The starting design is a nanobody modelled against ribosomal protein uL24 of Buchnera aphidicola, resting its three CDR loops and part of its framework on a patch of target strands and loops. All structures and binding outcomes here are computed, not measured.

Target: MALKLRRNDSVVILTGKDKGKTGIIKNILSLNQVIVKGLNLIKKHQKPVPSQNKSGGIIEKEAPIHISNIAILNPESNKADRIGFRFEEGRKVRFFKSTGKTIQ

Starting design: QVQLQESGGGLVQPGGSLRLSCAASGFTGDFANSSWVRQAPGEGREWVSTILSSGGETYYADSVEGRFTIARDNVKNTLYLLMDSLKSDDTAVYYCARLSLEDDGDLLFYWGQGTQVTVSS

Structure prediction before any mutation:
């Protein structure tokens, strides 16, 4: 199973209250769930965790976003794009489908 | 070689509780996260919960939020899932999973063999 999105990818939100906003993938939680920095914020009660220097209380936290609701952002068009795969010099690389350029 | 072993499953009545455990053994390089995933009969695998290796931040699927708690014991290298207020829809094989990043940038998922949870009246 190949995951198309990676940490630090620029993405655009396709649906919901944050539709049209862009951001950077902060975490990959599963094959179909990600965290985008600063987006999809919710309030959550967090219990104290003194060993991790966490005092608890109510915090704002990025909630998971399903990958069907986001797309890779093409930096040239500044628009949503799709990810393709190909081999370059024996390595599997990602590329933007609209331009054919390799995703670094 | 990394091995993940789930345990703690069983038969429980609706409203009941279970605690699942996942012991890891072998080389365990850097992990980005540790997760629970479940698969009901005839269904695809469904993400349940993740705890990040750094900071210990936790995330839950909407279907289990408020009922399940993920925890990690770094001393024992053991992952837990505390399941409360169980419903028949929670019946599934539960898998412990870990996400690792290889040096060449690929993501690798390590999976255990699974433990059966059955919630029935």
């Amino acid at each position: 199973m190949a995951l198309k999105l990676r940490r630090n990818d620029s993405v655009v939100i396709l649906t919901g209250k944050d539709k049209g906003k862009t951001g950077i993938i902060k975490n990959i939680l599963s094959l179909n769930q990600v965290i985008v920095k600063g987006l999809n914020l919710i309030k959550k009660h967090q219990k104290p965790v003194p060993s991790q220097n966490k005092s608890g209380g109510i915090i704002e936290k990025e909630a998971p976003i399903h990958i069907s609701n986001i797309a890779i952002l093409n930096p040239e068009s500044n628009k949503a794009d799709r990810i393709g795969f190909r081999f370059e010099e024996g390595r599997k690389v990602r590329f933007f489908k609209s331009t054919g350029k390799t995703i670094q | 070689q990394v091995q993940l072993q789930e345990s703690g499953g069983g038969l429980v009545q609706p409203g009941g509780s279970l605690r699942l455990s996942c012991a890891a053994s072998g080389f365990t390089g850097d992990f980005a996260n540790s997760s629970w995933v479940r698969q009901a009969p005839g269904e695809g695998r469904e993400w349940v919960s993740t705890i990040l290796s750094s900071g210990g931040e936790t995330y839950y699927a909407d279907s289990v939020e408020g009922r399940f708690t993920i925890a990690r014991d770094n001393v024992k290298n053991t992952l837990y899932l505390l399941m409360d207020s169980l419903k028949s829809d929670d019946t599934a094989v539960y898998y412990c999973a870990r996400l690792s990043l290889e040096d060449d940038g690929d993501l690798l998922f390590y999976w255990g063999q699974g433990t059966q949870v059955t919630v029935s009246s």

Numbering runs sequentially along each chain rather than by an antibody scheme. At the centre, the binder's Trp47 and Tyr59 cover target Leu29 and Pro64, while its Asn33, Ser35 and Thr50 hydrogen-bond to the target backbone at Ile28 and Leu29. CDR2 holds target Lys61, and CDR3 reaches target Leu3, Arg6 and Leu31. Each mutant is made by substitutions in the best design so far.

The first mutant combines G56V and E57A in CDR2. Gly56 has no lasting contact, while Glu57 forms a salt bridge with target Lys61. The mutant comes out behind in the prediction. It has no reliable bound structure, perhaps because the charge pair is gone or because valine restricts the loop.

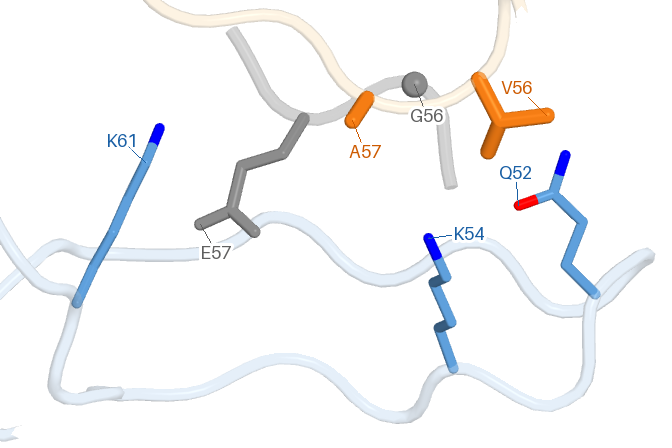
G56V and E57A near target Gln52, Lys54 and Lys61, with old side chains gray, new ones orange and target residues blue. Throughout, dashed lines are the polar contacts of just the one model drawn; only those that persist from model to model count as bonds in the text.

Y59V and D106Y replace a tyrosine lying against target Leu29, Ile35, Lys61 and Pro64, and an aspartate grazing target Arg6. This is expected to be a weaker binder. Its placement is uncertain, and valine may be too small to cover the ring's largely nonpolar patch.

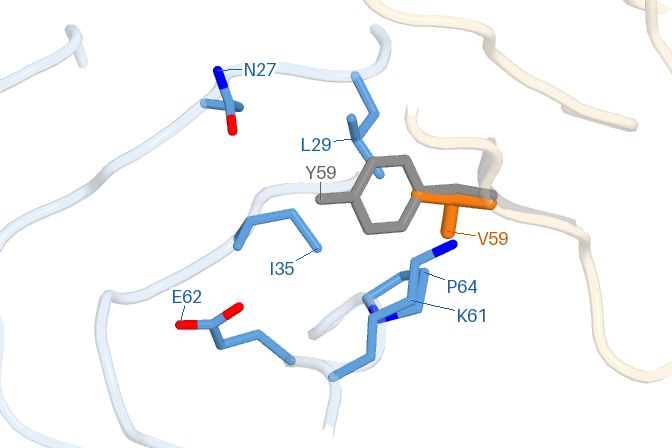
Y59V beside target Leu29, Ile35, Lys61 and Pro64.

Y59V next appears with T58Y and F109Y. The backbone of Thr58 hydrogen-bonds to target Lys61, and Phe109 rests on target Ser30 and Leu31. In the prediction, this combination comes out behind. No clear binding mode emerges; losing the Tyr59 ring is a plausible cause, though not an isolated one.

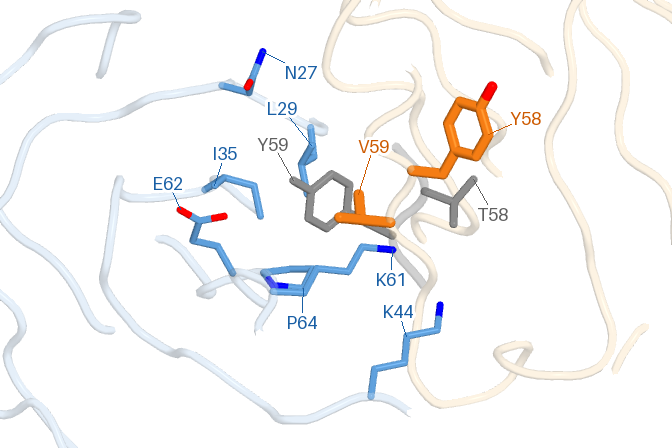
Y59V and T58Y near target Leu29, Lys44 and Lys61.

In CDR3, L99I alters a leucine lying on target Ile28, and L101E one with no regular partner. The mutant is expected to be a stronger binder, and both substitutions are kept. Glu101 forms a salt bridge with target Arg7, while Ile99 brushes target Ile28, Leu29 and Ser30. The backbone hydrogen bond to target Arg6 passes from Gly105 to Asp104, and Leu107 leaves target Leu3. The new charge pair is an attractive explanation, but either substitution could contribute.

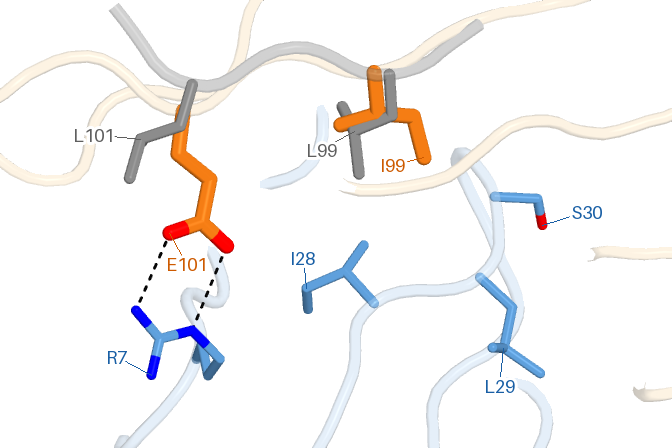
L99I and L101E with target Arg7, Ile28, Leu29 and Ser30.

Asp106 now pairs with the charge of target Arg6, and Phe109 leans on target Leu31. With D106A and F109G, the design comes out far behind in the prediction. Ala106 only grazes Arg6, and Gly109 makes a backbone hydrogen bond with target Met1. CDR3 gains some packing, but CDR2 loses contacts with target Lys61 and Pro64, suggesting that the whole binder shifts.

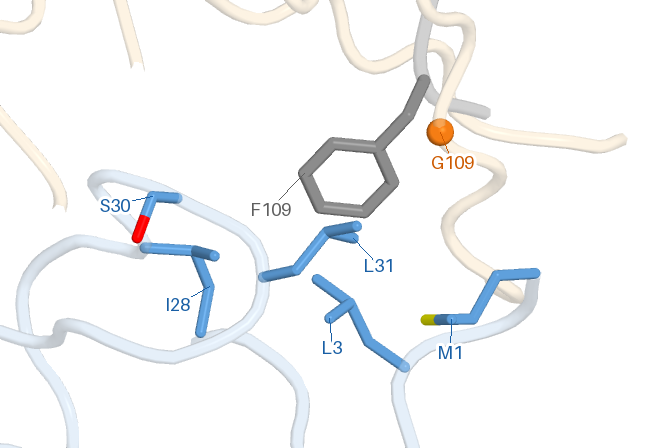
F109G among target Met1, Leu3, Ser30 and Leu31.

Y59V is then paired with L107F, changing the ring over target Leu29 and a leucine against target Ile28. A much weaker binder is expected. The complex cannot be modelled reliably, so an added ring in CDR3 apparently does not make up for the one removed from CDR2.

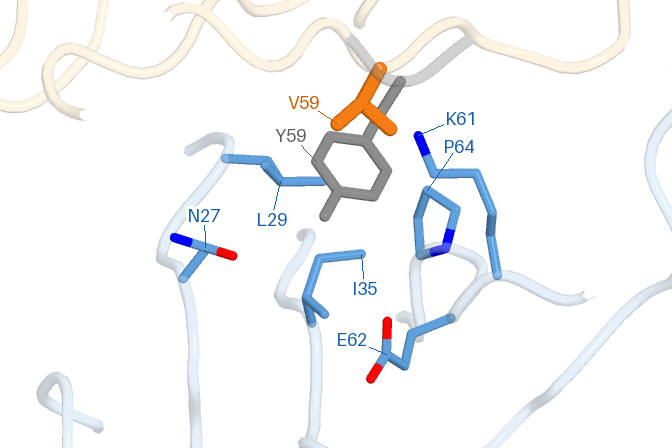
Y59V facing target Leu29, Ile35 and Pro64.

T50I, T58D and Y59Q all fall in CDR2, where Thr50 bonds to the backbone of target Leu29, Thr58 holds target Lys61 and Tyr59 touches both. This mutant comes out far behind in the prediction. Its position is unresolved, but isoleucine has no hydroxyl and glutamine no aromatic face, and either loss could matter.

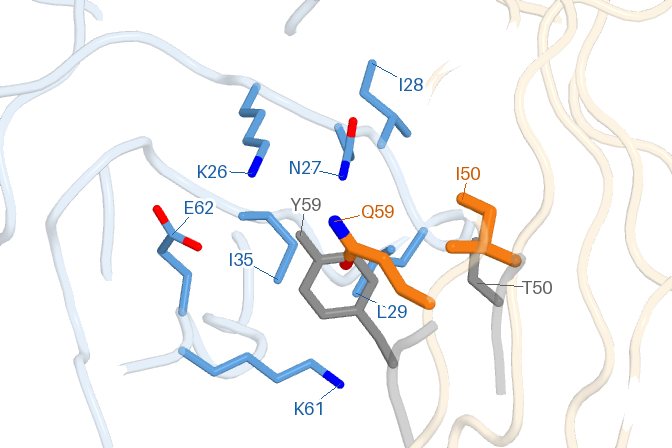
Y59Q and T50I near target Ile28, Leu29 and Lys61.

L52H, G105H and L107V change residues that meet target Asn27, Arg6 (lightly) and Ile28, respectively. The result is expected to be a far weaker binder. Without a dependable structure, reduced packing and a less flexible CDR3 are only possible reasons.

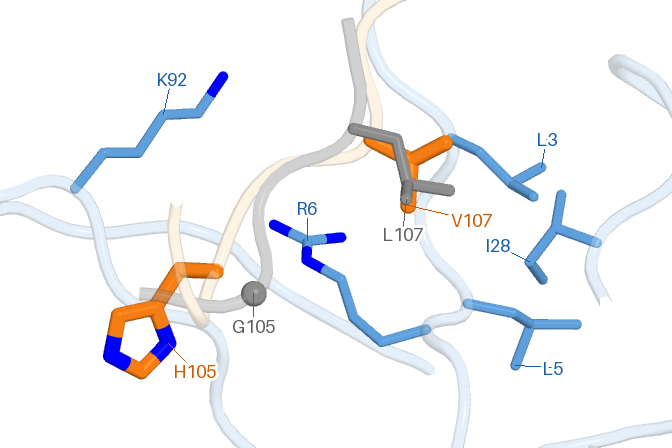
L107V and G105H near target Leu3, Arg6 and Ile28.

S100A changes a serine with no consistent target contact, and D106E lengthens the aspartate bridged to target Arg6. The pair comes out ahead in the prediction and is carried forward. Ala100 still has no partner, Glu106 only skims Arg6, and Leu107 regains target Leu3. The salt bridge thus seems dispensable, and the loop may settle into better packing.

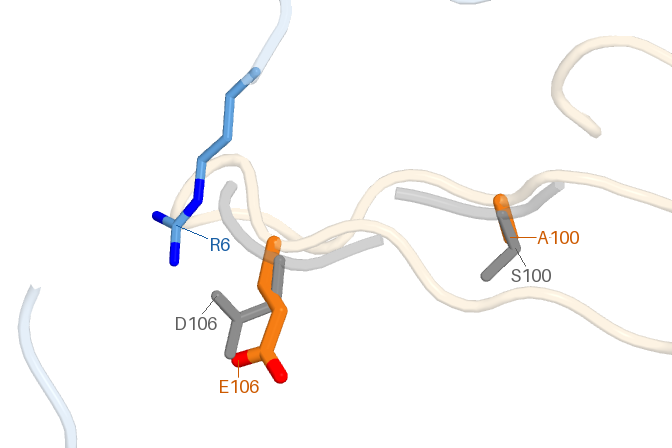
D106E and S100A with target Arg6.

L52G removes the side chain resting on target Asn27, while G105Y adds one beside target Arg6. The prediction puts this mutant far behind. It finds no settled orientation, possibly because glycine leaves a gap at 52 or tyrosine distorts the loop at 105.

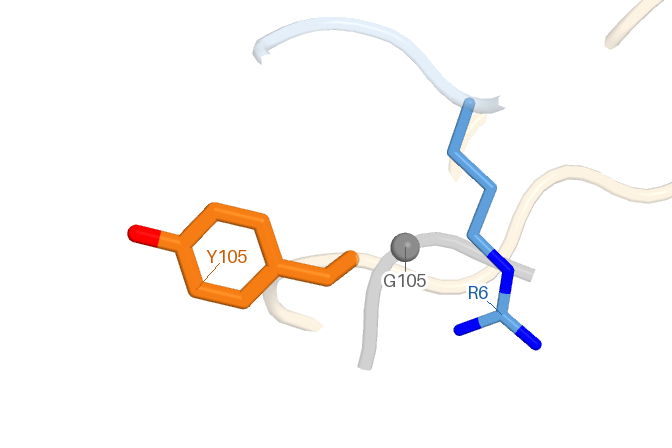
G105Y beside target Arg6.

S35Y, T50Q and F109Y surround the target's central stretch: Ser35 grazes its Leu29, Thr50 bonds to that residue's backbone, and Phe109 covers its Ser30 and Leu31. This is expected to be a much weaker binder. No trustworthy complex results; all three side chains grow, so crowding is plausible.

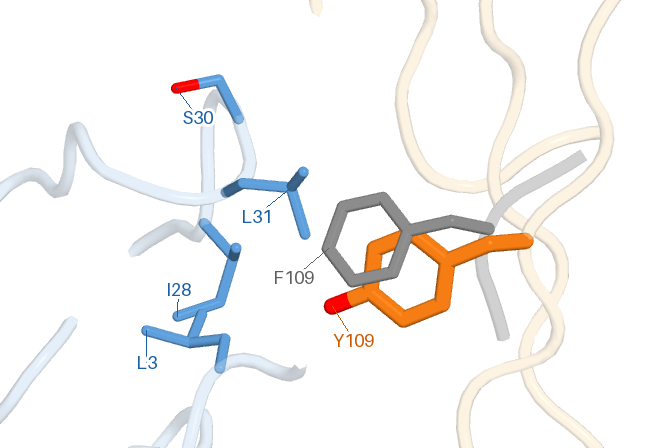
F109Y near target Leu3, Ile28, Ser30 and Leu31.

N33S shortens the CDR1 residue bonded to the backbone of target Ile28, and G105I replaces the glycine near target Arg6. Together they come out far behind in the prediction. The binding geometry is unclear, but serine may not reach the backbone, and branched isoleucine may resist a turn that glycine allows.

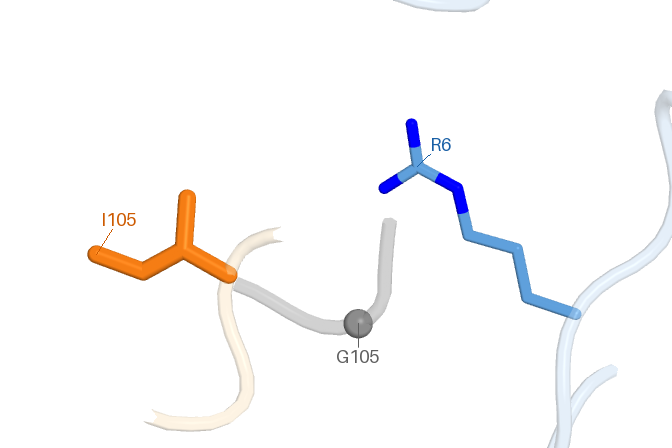
G105I next to target Arg6.

L107M and F109R alter the CDR3 residues covering target Leu3, Ile28, Ser30 and Leu31. A far weaker binder is expected here. The mutant has no convincing placement, perhaps because charged arginine and flexible methionine suit this mostly hydrophobic surface poorly.

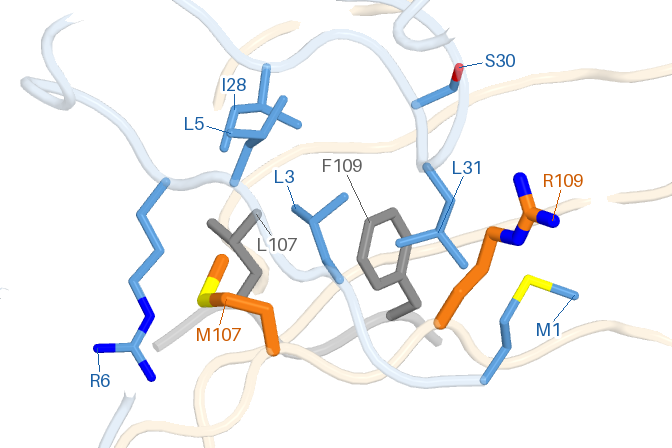
L107M and F109R among target Leu3, Ile28, Ser30 and Leu31.

Y59W enlarges the ring over target Leu29 and Pro64, and E101D shortens the acid paired with target Arg7. The design comes out behind in the prediction. Trp59 keeps target Leu29, Ile35 and Lys61 but trades Pro64 for Asn27, which the binder's Leu52 releases. Asp101 scarcely reaches Arg7, and CDR3 loses its packing on target Leu3 and its backbone bond to target Arg6. Shape and reach appear to matter even when the chemistry is conserved.

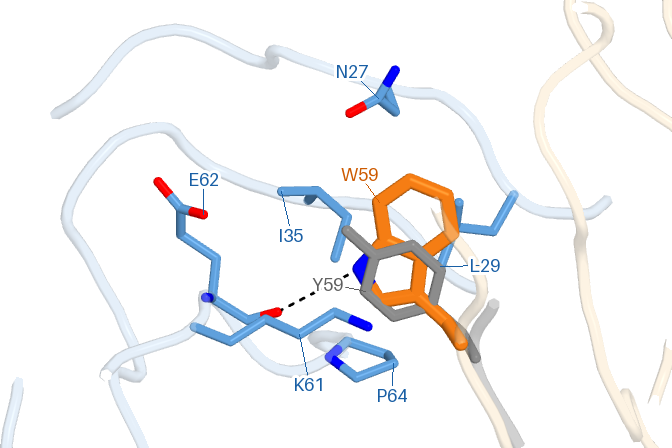
Y59W with target Asn27, Leu29, Ile35, Lys61 and Pro64.

L52Q and Y59M replace the leucine on target Asn27 and the tyrosine spanning target Leu29 and Pro64. This mutant is expected to be a much weaker binder. Its fit is undetermined, though a flexible methionine probably makes a poor stand-in for a flat ring.

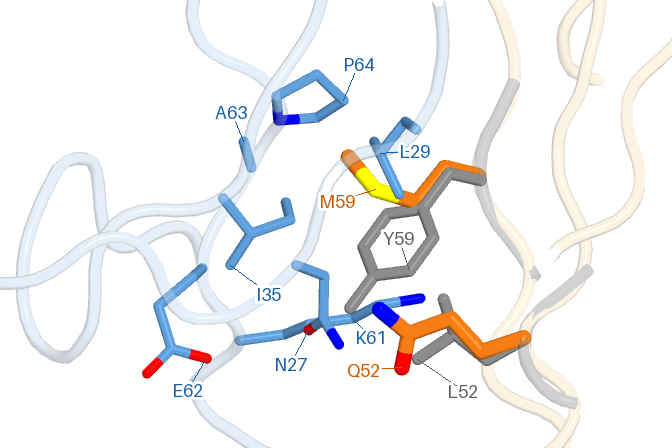
Y59M and L52Q near target Asn27, Leu29 and Pro64.

E101Y and F109L change the partner of target Arg7 and the ring on target Ser30 and Leu31. In the prediction they fall far behind. No well-defined complex forms; tyrosine cannot make the salt bridge, and leucine may cover less than phenylalanine.

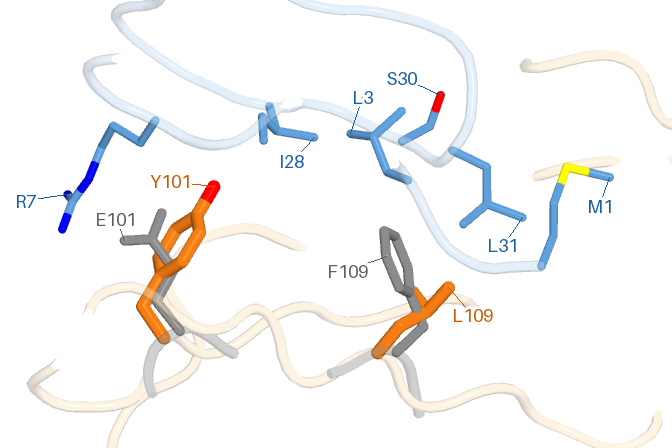
F109L and E101Y with target Arg7, Ser30 and Leu31.

G29L and D103E affect binder residues with no persistent target contact, while L107I reshapes the leucine on target Leu3 and Ile28. The mutant comes out ahead in the prediction, and all three substitutions are kept. Ile107 has the same partners, and the other two positions gain none, so the contacts do not explain the improvement.

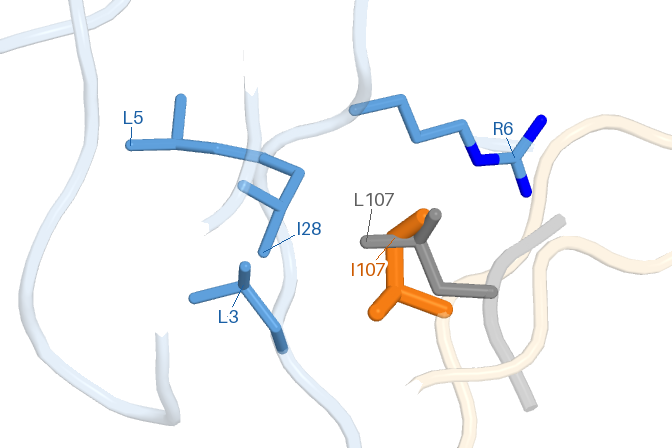
L107I among target Leu3, Leu5, Arg6 and Ile28.

S35L and L52I replace the serine grazing target Leu29 and the leucine on target Asn27. The prediction is about level, and neither substitution is adopted. The binder's Leu35 meets target Ser30 and Ile52 keeps Asn27, suggesting that both sites tolerate these aliphatic side chains.

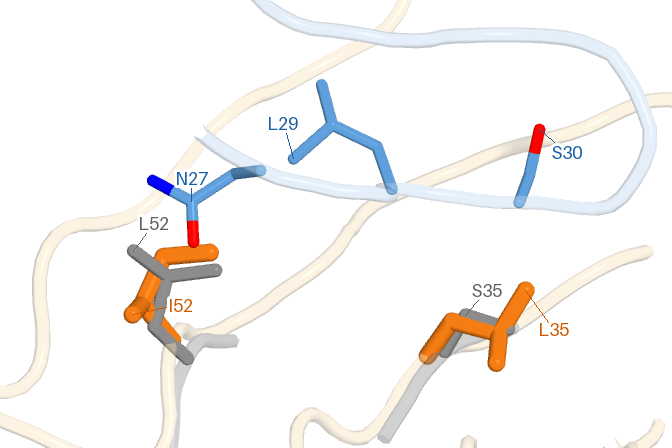
L52I and S35L near target Asn27, Leu29 and Ser30.

The best design overall carries G29L, L99I, S100A, L101E, D103E, D106E and L107I. It is expected to be a much stronger binder than the start, although its interface is modelled with only moderate confidence.

Final design: QVQLQESGGGLVQPGGSLRLSCAASGFTLDFANSSWVRQAPGEGREWVSTILSSGGETYYADSVEGRFTIARDNVKNTLYLLMDSLKSDDTAVYYCARIAEEEDGEILFYWGQGTQVTVSS

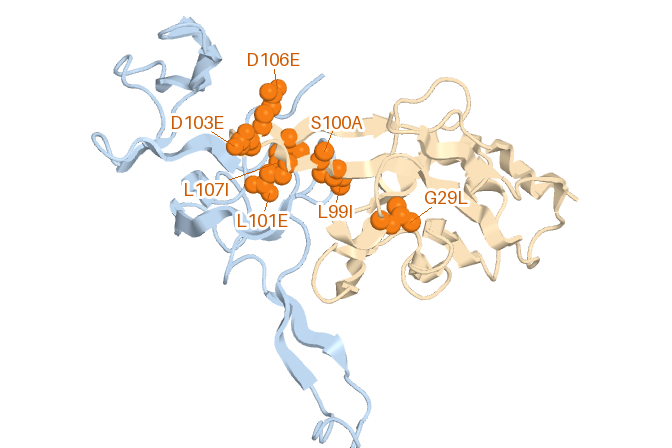
The final complex, with the target pale blue, the binder pale orange and side chains that differ from the start as orange spheres.

For this target, the predictions favor a packed core with acidic residues at its edges. Trp47 and Tyr59 supply aromatic faces for target Leu29 and Pro64, while the small polar Asn33 and Thr50 bond to the target backbone. Leucine or isoleucine suits binder positions 52, 99 and 107, and phenylalanine suits 109, against target Leu31. Glutamates at 57 and 101 have the charge and reach for target Lys61 and Arg7.

The predictions disfavor replacing the binder's Tyr59, Phe109 or Thr50, giving Gly105 a bulky side chain, and shortening or neutralizing Glu101. Since every mutant combines substitutions, these preferences are inferences from patterns rather than isolated effects.